A lysine at the very end of the chain marked the binding site on this target, a bacterial toxin 35 domain-containing protein from Bacillota, of which the sequence may be one domain. The binder was a nanobody of 121 residues, numbered sequentially rather than by an antibody scheme. All structures and effects on binding were computed, not measured.

Target: MPSSKVHDAIGKLNSNQIKHIINGSKKSNHQWEKLVPDKNWGKIKEIIIDVMHNGADIPYKSVSSRVKMVNGQLVQVTYKKLPDGTIRISDAWVK

Starting nanobody: QVQLVESGGGSVQAGGSLRLSCAASGYNLNDYIIAWFRQAPGKGDERVAVIISKYGFINYADSVKGRFTISQDNAKNTVYLQMNSLKPEDTALYYCASIRIDADASSLWNWGQGTQVTVSS

The predicted pose of the binder on its target:
Amino acid sequence: MPSSKVHDAIGKLNSNQIKHIINGSKKSNHQWEKLVPDKNWGKIKEIIIDVMHNGADIPYKSVSSRVKMVNGQLVQVTYKKLPDGTIRISDAWVK
Amino acid sequence: QVQLVESGGGSVQAGGSLRLSCAASGYNLNDYIIAWFRQAPGKGDERVAVIISKYGFINYADSVKGRFTISQDNAKNTVYLQMNSLKPEDTALYYCASIRIDADASSLWNWGQGTQVTVSS
Repeated sequence: MPSSKVHDAIGKLNSNQIKHIINGSKKSNHQWEKLVPDKNWGKIKEIIIDVMHNGADIPYKSVSSRVKMVNGQLVQVTYKKLPDGTIRISDAWVK
Repeated sequence: QVQLVESGGGSVQAGGSLRLSCAASGYNLNDYIIAWFRQAPGKGDERVAVIISKYGFINYADSVKGRFTISQDNAKNTVYLQMNSLKPEDTALYYCASIRIDADASSLWNWGQGTQVTVSS
């Protein structure tokens, strides 16, 4: 996956999307503390970038997804390819 | 809904080999992510190997790369962990776990009961 497309997709995340990625929801803990004890976004973001660059394509429901094992944890990042070829990251969590 | 039964554990001298088996019943492993975990005394769980056979995905923790090999036999509905060049640090309760490939973030892994591996120096 081209580096510029991944960085652009990260740059388009708003604060609510970032909070959801970090914390998940009440029913759906994203478990980032298993890799990033303080849940620092800068470190989580670097993991997401790594998964998008180096992860394997694993289909997930109706969207695209990449999966990679990072320090013993399985990380999944879901995204959409738009018709113009740009990428929108939708979610990321530790499985 | 998934029943997983591990076998093949035991005691072995450092440098030795063991093969662990994870037999599944009641479901098709090809729809699942399968992982081997281990828990050493006083430590949290460590995921040592992962397989998603449907998509040809296999991955290992750095601590076991080059020594452990995960494989899946769909005809026997069984996942294996071949452990070579064993070290005392590999001593742990080993267990397999499964989760559906399409599981969302709220889904939980299904766990086996585990099989003990003890490596003497």

In the starting model, the nanobody's CDR2 lay across strands bearing the target's Ile58, Val67, Met69 and Leu74, while CDR3 reached the target's Ser28, Trp93 and terminal Lys95. Each round made replacements in the parent, the best nanobody so far, and only improvements were carried forward.

## Round 1

Ala103Met/Ser106Lys was predicted to weaken binding. In CDR3, methionine packed against the target's Leu74, Gln76 and Lys95 but lost alanine's backbone hydrogen bond to Lys95. Lysine met the target's Ser28 as serine had, though its charge may have been unwelcome near the target's Lys27.

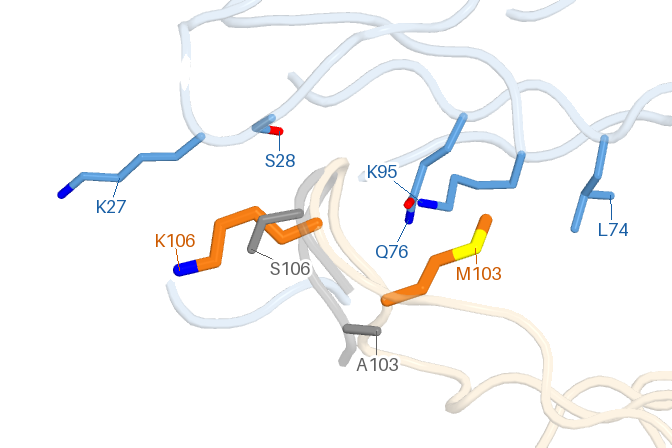
Ala103Met/Ser106Lys, with old side chains gray, new ones orange, and the target's Lys27, Ser28, Leu74, Gln76 and Lys95 blue. In every panel, a dashed line is a polar contact in that particular model; the text counts only contacts that most of the models share.

## Round 2

Ala103Gly/Ala105Pro/Ser106Asp against the parent was a predicted tie. The backbone bond at 103 moved from the target's Lys95 to its Tyr60, proline touched the target's His30 as well as Trp93, and aspartate gained a backbone bond to its Ser28. These additions brought no net benefit.

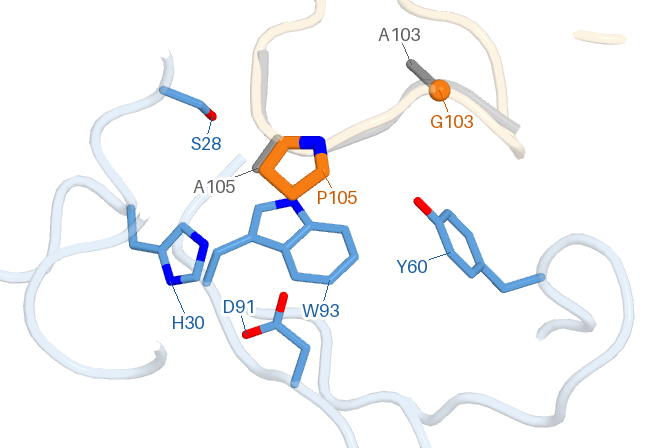
Ala105Pro and Ala103Gly beside the target's Ser28, His30, Tyr60 and Trp93.

## Round 3

Val50Phe/Asn59Phe/Ala105Phe yielded a far looser binder in the prediction, with no reliable placement on the target. The original residues had touched the target's Met69, Leu74 and Trp93. Aromatic rings may have overfilled these spaces, but no single replacement could be blamed.

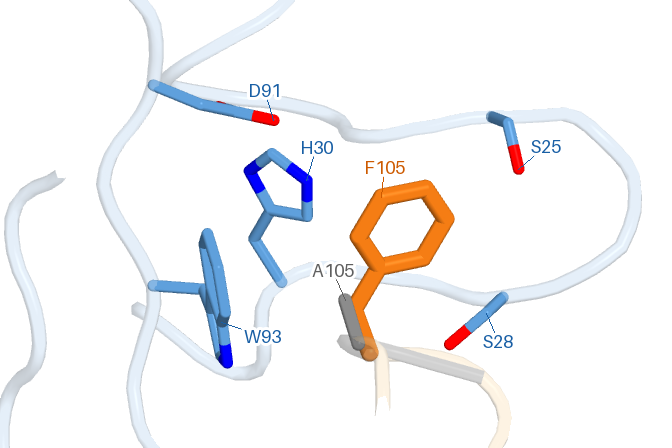
Ala105Phe near the target's Ser28, His30 and Trp93.

## Round 4

Val50Ile/Trp109Ile greatly weakened predicted binding, and the complex could not be modelled with confidence. Extra bulk in CDR2 against the target's Met69 and Leu74, or loss of the CDR3 ring against its Lys95, might have been responsible.

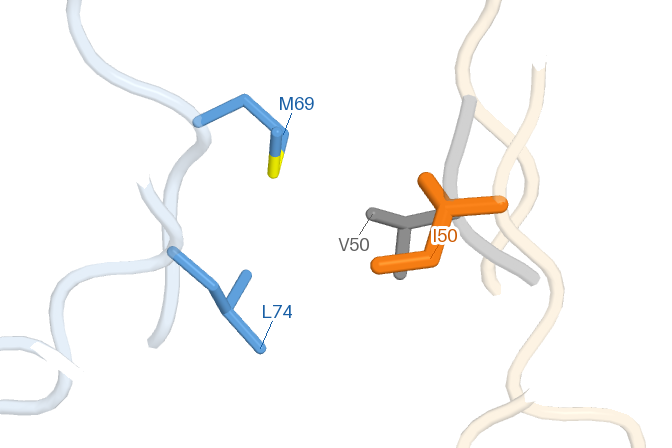
Val50Ile beside the target's Met69 and Leu74.

## Round 5

Comparing Asn28Ser/Phe57Val/Ala105Pro with the parent gave the variant the predicted advantage, and it became the new parent. The nanobody's position 28, in CDR1, made no lasting contact either way. Valine kept the contact with the target's Ala56 but gave up Val67, while proline again met its His30 and Trp93. Elsewhere, the nanobody's Asn59 bonded to the target's Met69 backbone, and its Asp104 formed a salt bridge with the target's Lys61. Proline may have steadied CDR3, but it and the salt bridge had also appeared in the round 2 tie.

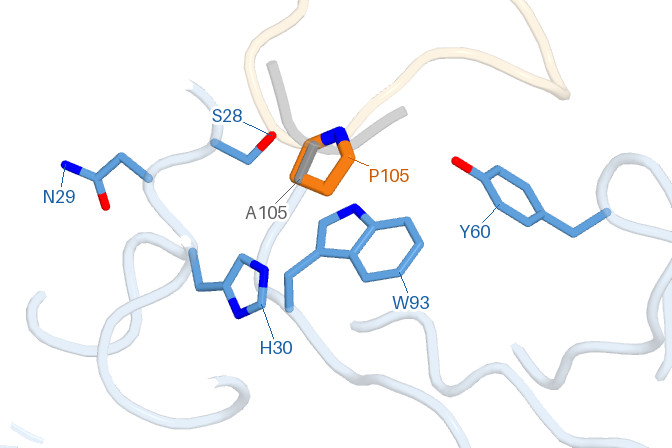
Ala105Pro beside the target's His30 and Trp93.

## Round 6

Ile99Thr/Ile101Val yielded a looser binder by computation. Before and after, these CDR3 residues only grazed the target, both near its Lys95 and 101 also near its Ile58 and Pro59. The contacts did not explain the decline.

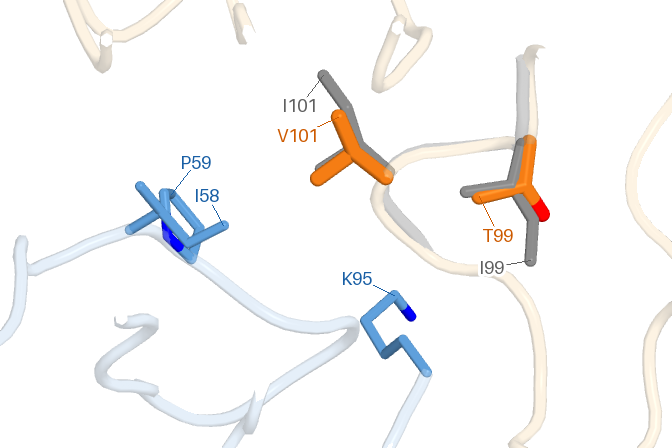
Ile101Val and Ile99Thr near the target's Ile58, Pro59 and Lys95.

## Round 7

Ser106Gly/Leu108Asp strengthened predicted binding and was carried forward. Serine had rested against the target's Ser28, whereas glycine formed a backbone-to-backbone hydrogen bond with its Asn29. Having no side chain, glycine plausibly let the loops approach more closely. Position 108 stayed clear of the target, although an indirect contribution remained possible.

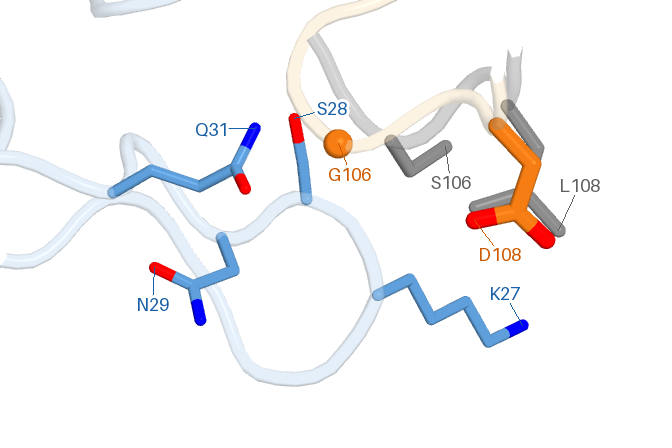
Ser106Gly/Leu108Asp near the target's Ser28 and Asn29.

## Round 8

Ile33Leu/Val50Asn and the parent came out about even in predicted binding. Leucine preserved the CDR1 packing on the target's Leu74 and Lys95, while asparagine only brushed the Leu74 that valine had packed against. Close hydrophobic contact at 50 therefore seemed dispensable in this pairing.

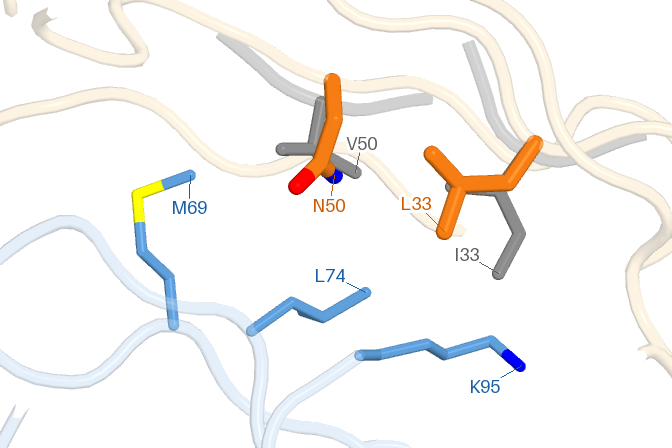
Ile33Leu/Val50Asn beside the target's Met69, Leu74 and Lys95.

## Round 9

Ile33Val/Asp102Gly/Gly106Arg yielded a much looser predicted binder, with no dependable model of the complex. It shortened a side chain touching the target's Leu74 and Lys95 and removed an acid near its Lys61. It also put a large cation where glycine had bonded to the target's Asn29, possibly obstructing that approach.

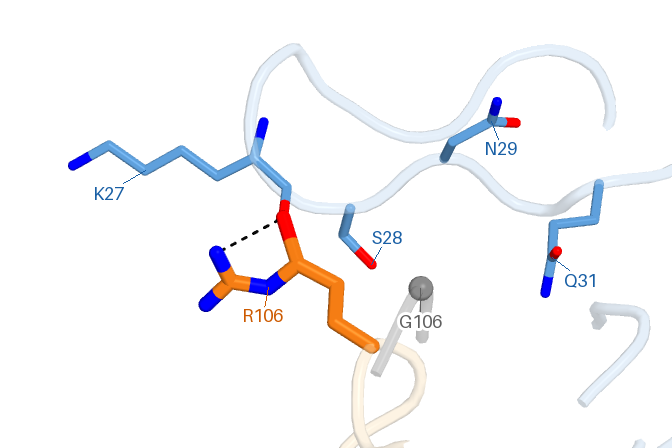
Gly106Arg near the target's Lys27, Ser28 and Asn29.

## Round 10

Tyr55His/Pro105Tyr was expected to weaken binding sharply. Histidine retained the CDR2 packing on the target's Ile58 and Pro59. The new tyrosine kept proline's contacts with the target's His30 and Trp93 and bonded to its Ser25, but the backbone bonds from 105 and 106 to the target's Ser28 and Asn29 vanished. The larger ring may have pushed the loops apart.

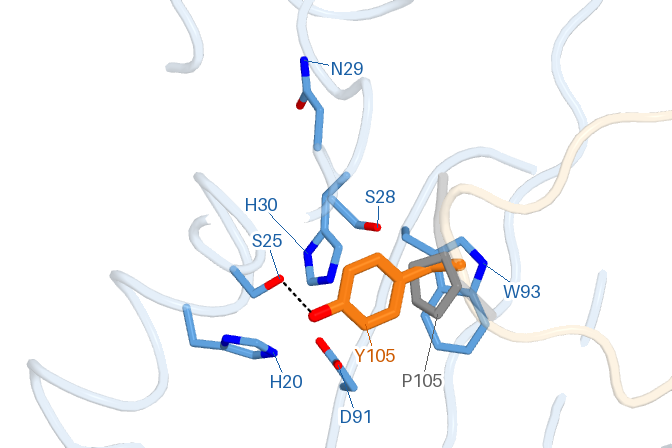
Pro105Tyr among the target's Ser25, Ser28, His30 and Trp93.

## Round 11

Between Tyr55Ser/Trp109Tyr and the parent, the prediction favored the parent. Serine scarcely reached the target's Ile58 and lost Pro59. Tyrosine at 109 still packed on the target's Lys95 and added a bond to its backbone, so the lost ring at 55 seemed the likelier cost.

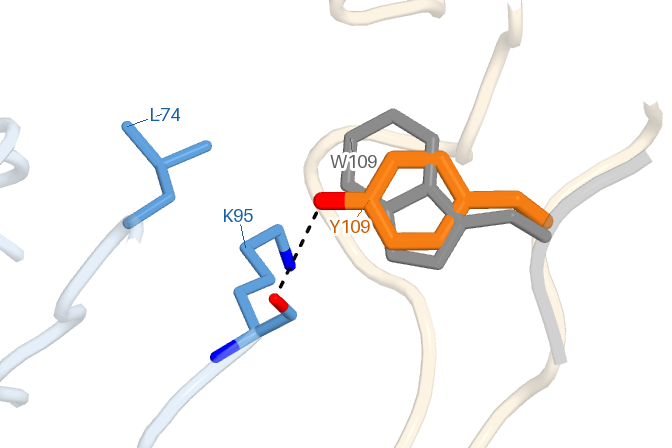
Trp109Tyr beside the target's Leu74 and Lys95.

## Round 12

Ala103Ser/Gly106Leu yielded a looser binder in the model. Serine kept the backbone bond to the target's Tyr60 and added a hydrogen bond to its Lys95. Leucine packed on the target's Lys27 and Ser28 but forfeited the Asn29 bond, and the nanobody's Asp104 lost its salt bridge. The new contacts apparently could not repay those losses.

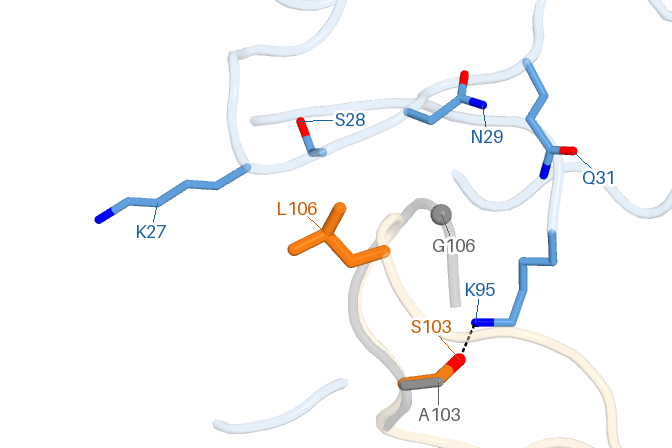
Ala103Ser/Gly106Leu near the target's Lys27, Ser28, Asn29 and Lys95.

## Round 13

Tyr55Arg/Arg100Ser/Pro105Asp greatly weakened computed binding. Arginine at 55 bonded to the target's Asp57 backbone but lost its Pro59, while position 100 remained marginal. Aspartate bonded to the target's Ser28 and His30, yet sat close to its Asp91, where like charges probably repelled. The nanobody's Gly106 again lost its backbone bond.

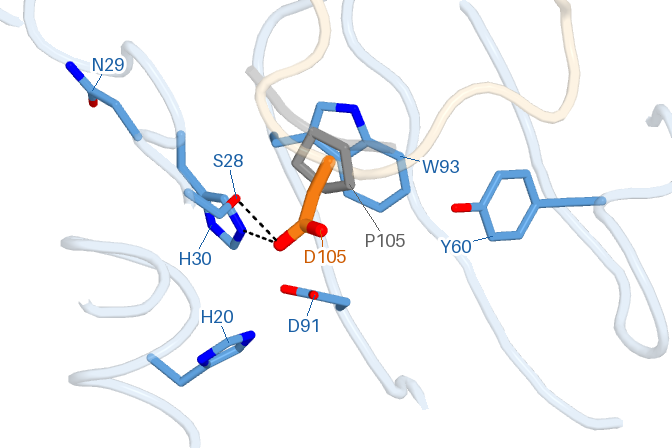
Pro105Asp beside the target's Ser28, His30, Asp91 and Trp93.

## Round 14

Set against Val57Ile/Ile101Thr, the parent held the predicted advantage. Isoleucine touched the target's Ala56 just as valine had, and threonine packed on its Ile58, previously only grazed. The nanobody's Asn59 lost its bond to the target's Met69, but the contacts offered no firm explanation.

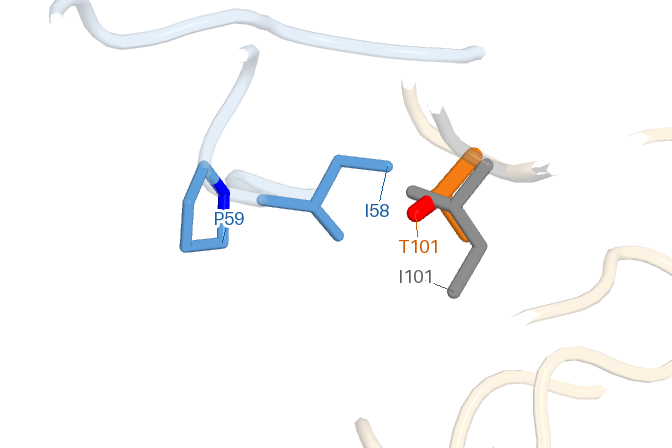
Ile101Thr beside the target's Ile58 and Pro59.

## Round 15

Tyr55Gly/Pro105Val was computed to yield a far looser binder. Glycine abandoned the target's Ile58 and Pro59. Valine packed on the target's Ser28 and Trp93 but missed His30, and the backbone bonds to its Ser28 and Asn29 disappeared. This suggested that similar size could not substitute for proline's constrained backbone, although the missing tyrosine may have mattered as much.

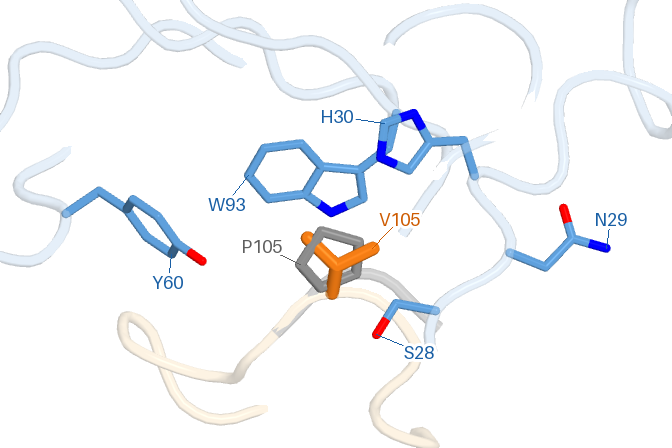
Pro105Val near the target's Ser28, His30 and Trp93.

## Round 16

Asn59Leu/Arg100Pro was predicted to strengthen binding and became the parent. Leucine traded asparagine's bond to the target's Met69 backbone for broader packing on its Val67, Lys68 and Met69, a largely hydrophobic surface suited to an aliphatic side chain. Proline made no steady contact, but it removed a positive charge near the target's Lys95 and may have stiffened CDR3. Either replacement could have contributed.

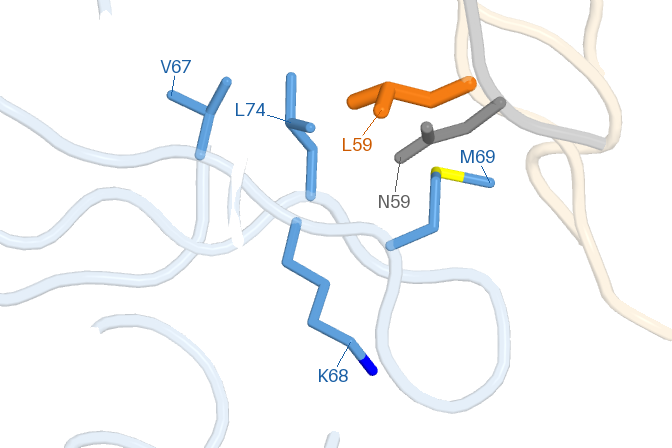
Asn59Leu beside the target's Val67, Lys68 and Met69.

## Round 17

Leu59Trp/Ala103Leu against the parent gave the parent a large predicted advantage. Tryptophan touched the target's Met69 and Gly72 but left Val67 and Lys68, and the nanobody's Val57 lost the target's Ala56. Leucine at 103 bonded through its backbone to the target's Tyr60 and Lys95. As in round 3, an aromatic ring at 59 may have fitted poorly.

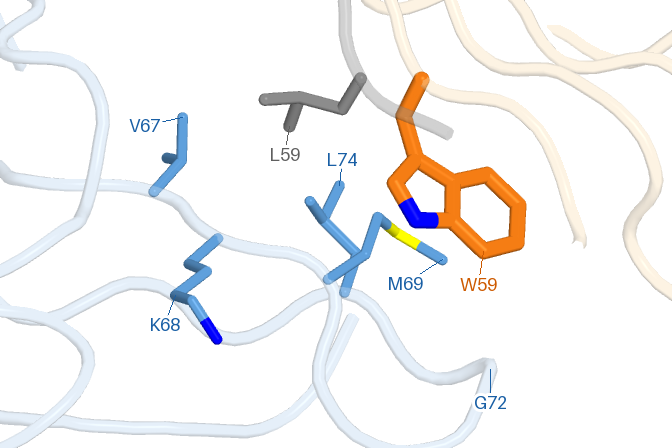
Leu59Trp beside the target's Val67, Lys68, Met69 and Gly72.

## The resulting design

The best design came from round 16 and carried Asn28Ser/Phe57Val/Asn59Leu/Arg100Pro/Ala105Pro/Ser106Gly/Leu108Asp. Its interface was modelled with confidence, and its predicted binding was far better than at the start.

Final nanobody: QVQLVESGGGSVQAGGSLRLSCAASGYSLNDYIIAWFRQAPGKGDERVAVIISKYGVILYADSVKGRFTISQDNAKNTVYLQMNSLKPEDTALYYCASIPIDADPGSDWNWGQGTQVTVSS

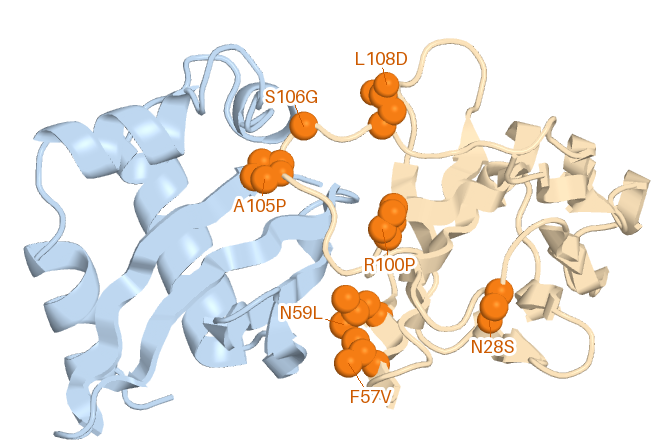
The final complex, with the target pale blue, the nanobody pale orange and side chains differing from the start as orange spheres.

## What the target preferred

Because replacements were always made together, preferences at single positions remained inferences. Along the target's strands, the predictions favored tyrosine at nanobody position 55 against Ile58 and Pro59, valine at 57 against Ala56, and leucine at 59 against Val67, Lys68 and Met69. The nanobody's Ile33, framework Arg47 and Trp109 gathered around the target's Lys95, with Arg47 also reaching its Met69, Gly72 and Leu74.

In CDR3, the predictions favored compact residues that allowed backbone hydrogen bonds: alanine at 103 facing the target's Tyr60, proline at 105 against its Ser28, His30 and Trp93, and glycine at 106 beside its Asn29. Aspartates at 102 and 104 complemented the target's Lys61.

The changes to avoid were those that accompanied weaker predicted binding: greater hydrophobic bulk at 50, aromatic rings at 59 or 105, anything larger than alanine at 103, long side chains at 106, an acid at 105 near the target's Asp91, and loss of Tyr55 or Ile101 from the nanobody.